Scientist: The target is an (S)-ureidoglycine aminohydrolase cupin domain-containing protein from leotiomyceta, with this sequence: MPCGQGNDTGSSEPNTVPYGSWESFPEQPFPMYAGTKSIIYRSADGKVVVGMLREKGKDTLVWPVDEFLFVTQGTIHIEVHGGESFTLGKGDLMVMKKGQTITFDCSEDFANVAVFMDLEDKVTLV

The starting nanobody, numbered sequentially along its chain, is: QVQLVETGGGLVQPGGSLRLSCTASGFTLSDYINTWYRQAPGKQRELVAVITGSRSSTNYTDSVRGRFTISRDNTKNMVYLQMNSLKPEDTAVYYCNVWLSSSWGQGTQVTVSS

Predicted starting complex, target first:
Amino acid sequence: MPCGQGNDTGSSEPNTVPYGSWESFPEQPFPMYAGTKSIIYRSADGKVVVGMLREKGKDTLVWPVDEFLFVTQGTIHIEVHGGESFTLGKGDLMVMKKGQTITFDCSEDFANVAVFMDLEDKVTLV
Amino acid sequence: QVQLVETGGGLVQPGGSLRLSCTASGFTLSDYINTWYRQAPGKQRELVAVITGSRSSTNYTDSVRGRFTISRDNTKNMVYLQMNSLKPEDTAVYYCNVWLSSSWGQGTQVTVSS
Repeated sequence: MPCGQGNDTGSSEPNTVPYGSWESFPEQPFPMYAGTKSIIYRSADGKVVVGMLREKGKDTLVWPVDEFLFVTQGTIHIEVHGGESFTLGKGDLMVMKKGQTITFDCSEDFANVAVFMDLEDKVTLV
Repeated sequence: QVQLVETGGGLVQPGGSLRLSCTASGFTLSDYINTWYRQAPGKQRELVAVITGSRSSTNYTDSVRGRFTISRDNTKNMVYLQMNSLKPEDTAVYYCNVWLSSSWGQGTQVTVSS
């Protein structure tokens, strides 16, 4: 019985190996967008976080970090202010860049794998 | 310089109230998801309240729902935490931040004791 499967809530320990189906990791409440999160990795300096999120609803934000996003379920409609609008479904991906203003609209069943990255070490808005 | 500064903490009796303030300089708070966290001695830092960007929707951890209120004054570029019906278990250092930030300020101490 693999003890580490689905149980890593964001360890940076060098011998921790989180693995499994994206659905298999323990979920914690995410207080926004009626969501949940399953965080599987946090770098020691806090600059990289990897996890899965389930979210629904709509908002407009300035992105505080770079975010790689890979859709595992449902759809998300994206409007990049000053740029393109498009819809992503299962298997689609994008990179949100720090400083972009983005309006997003998630379907009721939207889920994704995300990597959050802030490689600049100078502001609280990372 | 980009800065968030927490003020308004203090010593209060159980059942009392405090209003915490978070002053932002160098960026616009309403562009981001604004958060209050707290950390009691020997405990992990925990989310207390959140206010979302353009829609100003709010949410709270269960232990404070109905007692605490997060709000934002965009003309002053400030976010607040009104804390009512305070309990000893609310004793902690309180921090404001924006979601996904890994940088924390000094915080403001709230102590609820008779």

Colleague: All the structures and binding outcomes here are computed, not measured.

Scientist: What does I33V/S103R do to the nanobody?

Colleague: Predicted binding is improved. In CDR1, the smaller V33 still rests against target M32 and L61 but gives up Y33. In CDR3, S103 has no lasting contact, whereas R103 forms a salt bridge with target D121. The binder also shifts, bringing its Y37 against target V126 and adding hydrogen bonds from G53 and S54 to target D59 and T60. Either change could be responsible, and both carry forward in the best design so far.

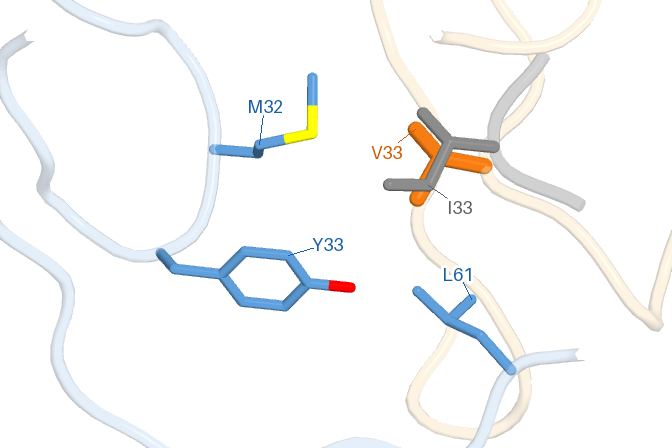
I33V is shown beside target M32, Y33 and L61, with the old side chain gray, the new one orange and the target's residues blue. Only one of the repeated predictions is pictured each time, with dashes for its possible hydrogen bonds; some don't hold up in repeat predictions, and the text doesn't count them.

Scientist: What about G53Y/L100F on that design?

Colleague: It scores far below it. Binder G53, in CDR2, makes a backbone hydrogen bond to target D59. L100, in CDR3, lies against nonpolar target P64, V65, F116 and L125 and pairs its backbone with T124. Aromatic rings might crowd either site, but the mutant has no reliable pose to inspect.

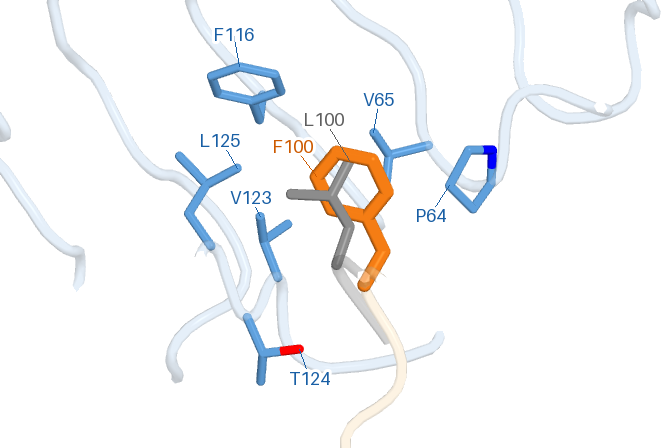
L100F is shown with target P64, V65, F116, T124 and L125.

Scientist: And N59T/S101D?

Colleague: Predicted binding is greatly reduced, with no dependable placement on the target. Binder N59, in CDR2, touches target P31 and hydrogen-bonds to its backbone, while the backbone of S101 bonds to target T124. Threonine may be too short, or aspartate unwelcome near target D121, though both are guesses.

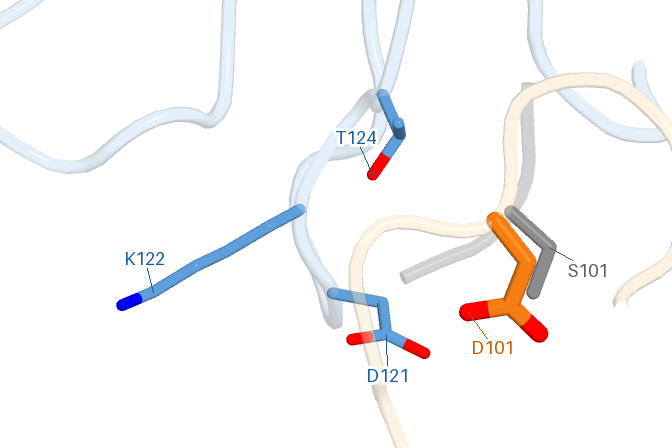
S101D is laid onto the earlier design's pose near target D121, K122 and T124.

Scientist: How does Y32D/L100S fare?

Colleague: It comes out far behind in the prediction. Binder Y32 normally covers target V62 and P64, beside the patch under L100. Two small polar residues would plausibly leave this greasy surface poorly covered, but the mutant's pose is too uncertain to tell.

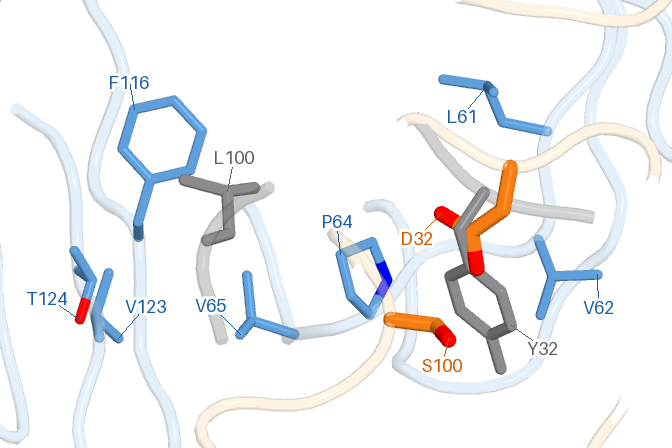
L100S and Y32D are laid onto the earlier design's pose near target V62, P64, V65 and F116.

Scientist: What happens with V33W/S102M?

Colleague: The pair is predicted to be very harmful, again without a trustworthy pose. Tryptophan adds much bulk where V33 meets target M32 and L61. Methionine removes the hydroxyl of S102, a residue that hydrogen-bonds with K122 and T124 in the target's C-terminal tail. I can't say which matters more.

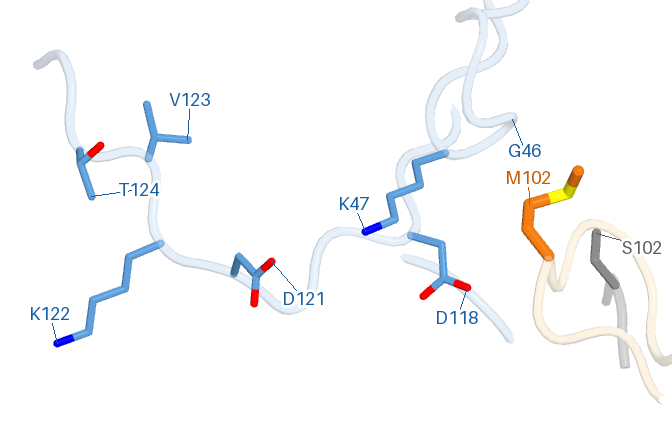
S102M is shown with target D121, K122, V123 and T124.

Scientist: And two lysines, D31K/L100K?

Colleague: They are expected to reduce affinity sharply. In CDR1, K31 keeps aspartate's packing and backbone bond with target V62. K100 still reaches target P64, V65 and F116 and gains a salt bridge with E67, but loses L125 and the backbone bond with T124. The pose shifts, binder Y37, W99 and S101 also lose tail contacts, and R103 approaches the like-charged target K98. The new salt bridge seems a poor trade for the tail.

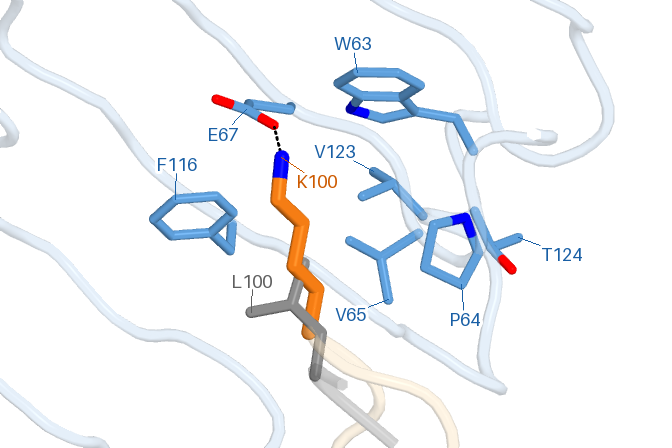
L100K is shown with target P64, V65, E67, F116 and T124.

Scientist: What if the changes are V33W/L100S?

Colleague: That mutant scores far below the best design so far. W33 extends valine's reach to target F30, Y33 and L125, even hydrogen-bonding to Y33. But S100 exchanges all of leucine's contacts for a hydrogen bond to target D121. As the binder moves, its Y32, Y37 and L47 leave target P64, V126 and P31, respectively. Gains at one position apparently don't offset losses across the interface.

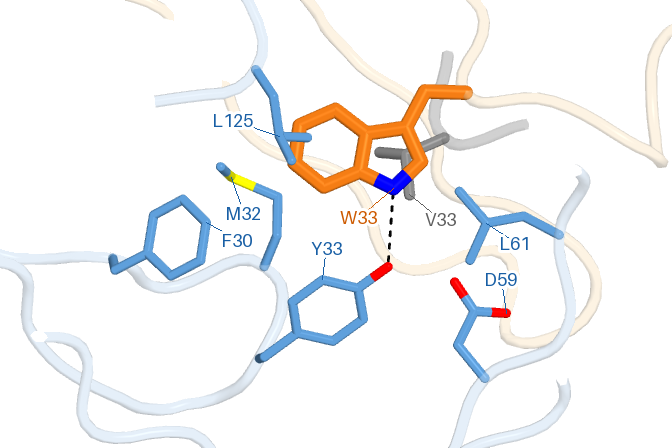
V33W is shown with target F30, M32, Y33, L61 and L125.

Scientist: How about G53Y/S102Q?

Colleague: Predicted binding is much reduced. Q102 keeps several of serine's bonds to the tail and adds packing on target V123. Y53 touches target T60 but loses glycine's bond to D59, and neighboring binder S54 and R55 lose backbone bonds to that same strand. This suggests the CDR2 loop needs glycine's compactness or flexibility, although Q102 may contribute too.

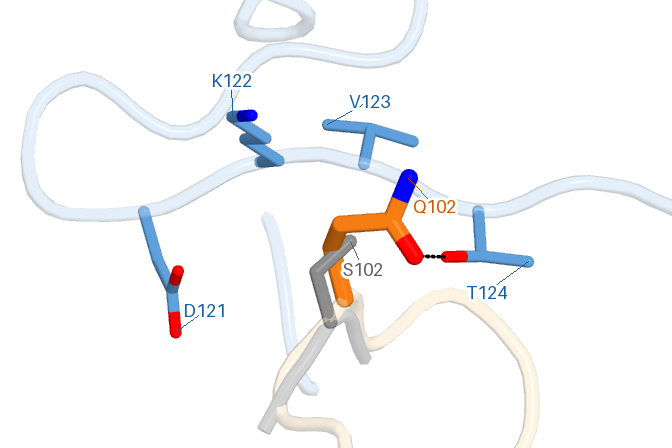
S102Q is shown with target D121, K122, V123 and T124.

Scientist: What does Y32N/V50F give?

Colleague: It falls far behind in the prediction. N32 only grazes target V62 and P64, which tyrosine covers. In CDR2, F50 meets target P31 and M32 as valine does, but binder L47 loses its contact with P31 and N59 its hydrogen bond there. The larger ring may displace its neighbors. Binder R103 also nears target K98, another positive charge.

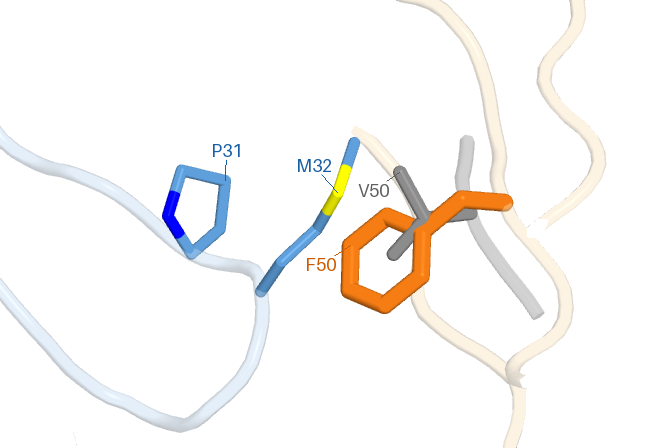
V50F is shown with target P31 and M32.

Scientist: And S54N/L100A?

Colleague: It scores below the best design so far. Binder S54 hydrogen-bonds with both target D59 and T60, whereas N54 holds only D59, and R55 loses its backbone bond there. A100 retains target P64 and V65 but loses F116, L125 and T124. Both CDR2 and CDR3 appear to loosen their hold.

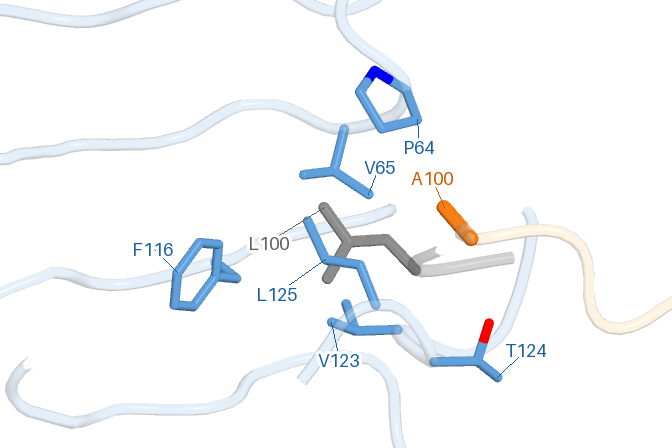
L100A is shown with target P64, V65, F116, T124 and L125.

Scientist: What comes of D31S/L100F?

Colleague: This is expected to reduce affinity. S31 preserves the contacts with target V62, and F100 keeps all of leucine's partners while adding V123. Yet binder S54 loses bonds to target T60, and S102 its backbone pairing with K122. The ring may fit at its neighbors' expense, but the contacts give no clear explanation.

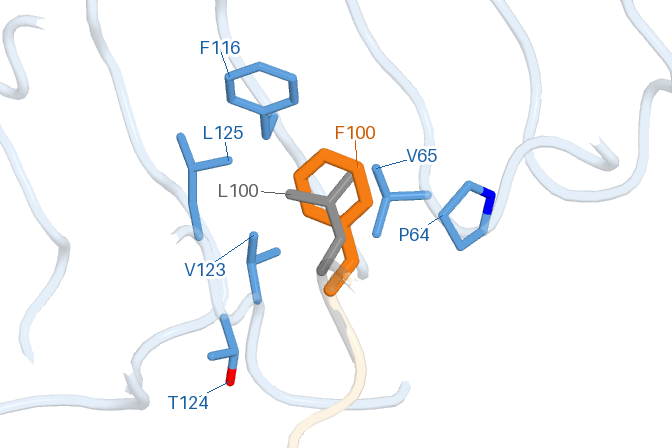
L100F is shown with target P64, V65, F116, V123 and L125.

Scientist: And D31K/L100W?

Colleague: Those are predicted to be very harmful together. K31 again holds target V62, but W100 touches only P64 and V65, losing F116, T124 and L125. Binder V50 leaves target P31, and S102 loses its backbone pairing with K122. Tryptophan may be too large to settle where leucine does.

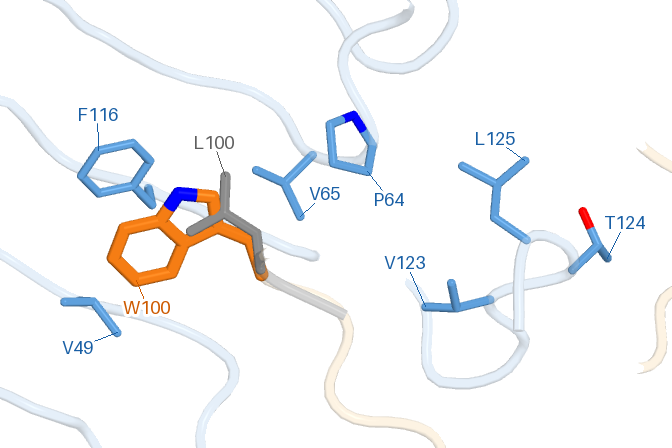
L100W is shown with target P64, V65, F116, T124 and L125.

Scientist: How does S54T/S101G compare?

Colleague: It comes out far behind in the prediction. T54 keeps hydrogen bonds to target D59 but none to T60, and binder R55 loses its bond to D59 while touching K58. G101 still bonds to target T124, though S102 loses bonds with K122. Threonine's branching might disturb the strand pairing, while glycine might make CDR3 too flexible.

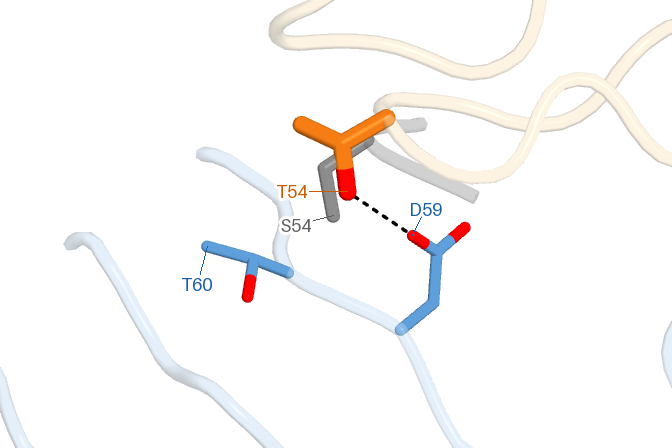
S54T is shown with target D59 and T60.

Scientist: What about Y32W/S102D?

Colleague: Predicted binding is greatly reduced. W32 covers target V62 and P64, as tyrosine does. D102 still touches target K122 and bonds to T124, but loses serine's bonds to the tail's backbone. Its charge may sit poorly near target D121, though these modest contact differences don't account for so large a drop.

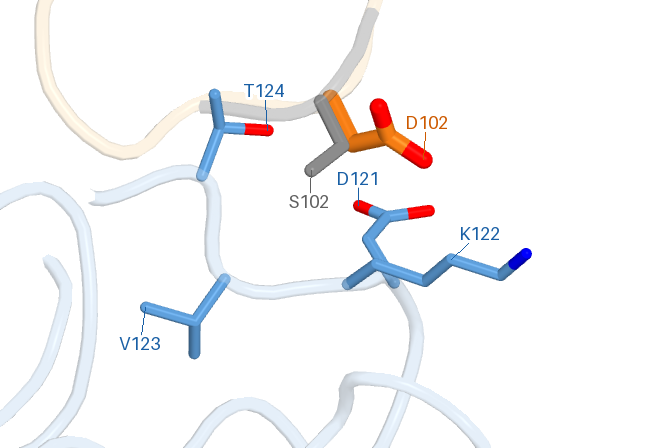
S102D is shown with target D121, K122, V123 and T124.

Scientist: And R55S/S102V?

Colleague: Predicted binding is essentially unchanged, so the best design so far stays. S55 keeps arginine's backbone bond to target D59 and swaps packing there for another hydrogen bond. V102 has no persistent target contact, and binder Y37 leaves V126. Either S102's bonds are dispensable or S55 compensates, so I hesitate to blame earlier drops on those bonds alone.

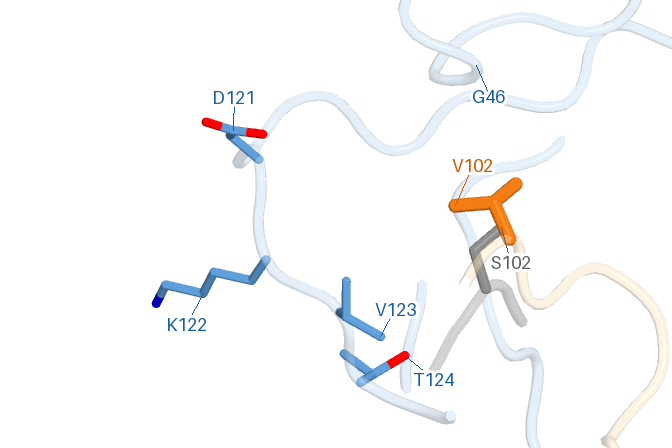
S102V is shown with target D121, K122, V123 and T124.

Scientist: What is the effect of Y32F/L100A?

Colleague: It scores far below the best design so far. F32 lacks only tyrosine's hydroxyl, yet loses target P64 while keeping V62. A100 touches target P64 and L125 but loses V65, F116 and T124. Binder S54 and S102 lose backbone pairings, and Y37 leaves target V126. Trimming two side chains over one patch plausibly unsettles the wider interface.

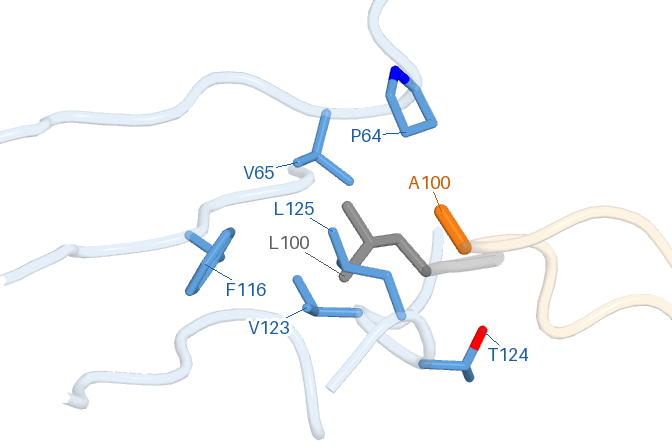
L100A is shown with target P64, V65, F116, T124 and L125.

Scientist: And S54K/N59M?

Colleague: This is expected to enhance affinity, and both changes are kept. K54 gives up serine's side-chain hydrogen bonds but preserves backbone bonds with target D59 and T60, and packs against T60. M59 trades asparagine's hydrogen bond for nonpolar contact spanning target P31 and M32. Binder V50 leaves P31, and R103 loses its salt bridge with D121. Added packing on an intact strand pairing may explain the gain, but neither change is isolated.

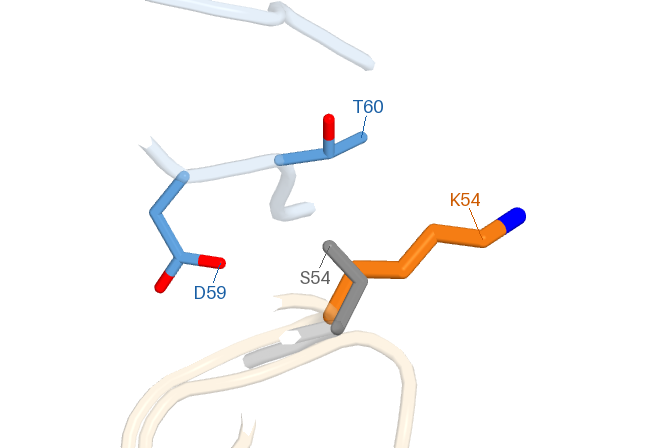
S54K is shown with target D59 and T60.

Scientist: Which design is best overall?

Colleague: The one carrying I33V/S54K/N59M/S103R. It scores far above the start, with a moderately confident predicted interface. Its sequence is: QVQLVETGGGLVQPGGSLRLSCTASGFTLSDYVNTWYRQAPGKQRELVAVITGKRSSTMYTDSVRGRFTISRDNTKNMVYLQMNSLKPEDTAVYYCNVWLSSRWGQGTQVTVSS

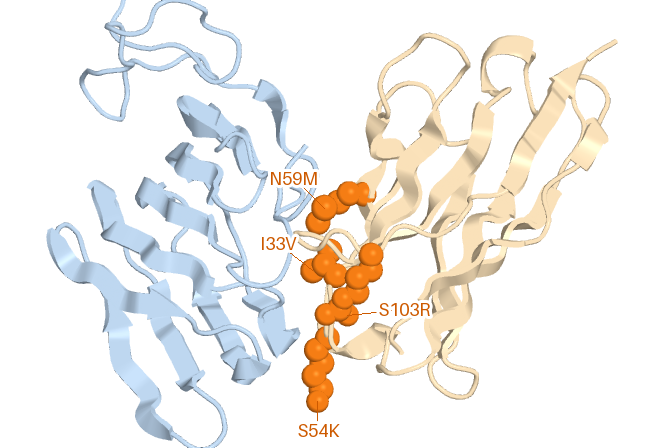
The whole final complex shows the target in pale blue, the binder in pale orange and the side chains that differ from the start as orange spheres.

Scientist: So what does this target want from a binder?

Colleague: The predictions favor well-fitted nonpolar side chains, supported by backbone hydrogen bonds. Binder L100 covers target P64, V65, F116 and L125, with Y32 alongside on V62 and P64. Every mutant replacing either scores lower, although each carries a second change. The target loop at P31 and M32 takes binder V33, L47, V50 and M59, while W99 spans target F30, M32 and L125.

Along the target strand from D59 to V62, the predictions favor keeping the backbone bonds of binder D31, G53, K54 and R55. Glycine appears to suit position 53, and lysine or serine position 54, where both preserve the pairing with target T60. Position 55 seems to accept arginine or serine. The target's tail is held by binder positions 100 to 102, with framework Y37 and W104 against target V126 and T124.

The predictions argue against bulky aromatics at binder positions 33, 50 and 53, against smaller, larger or charged replacements for L100, and against aspartate at 101 or 102, though all these cautions rest on paired changes. Salt bridges appear secondary, since the best design does without the one R103 first makes.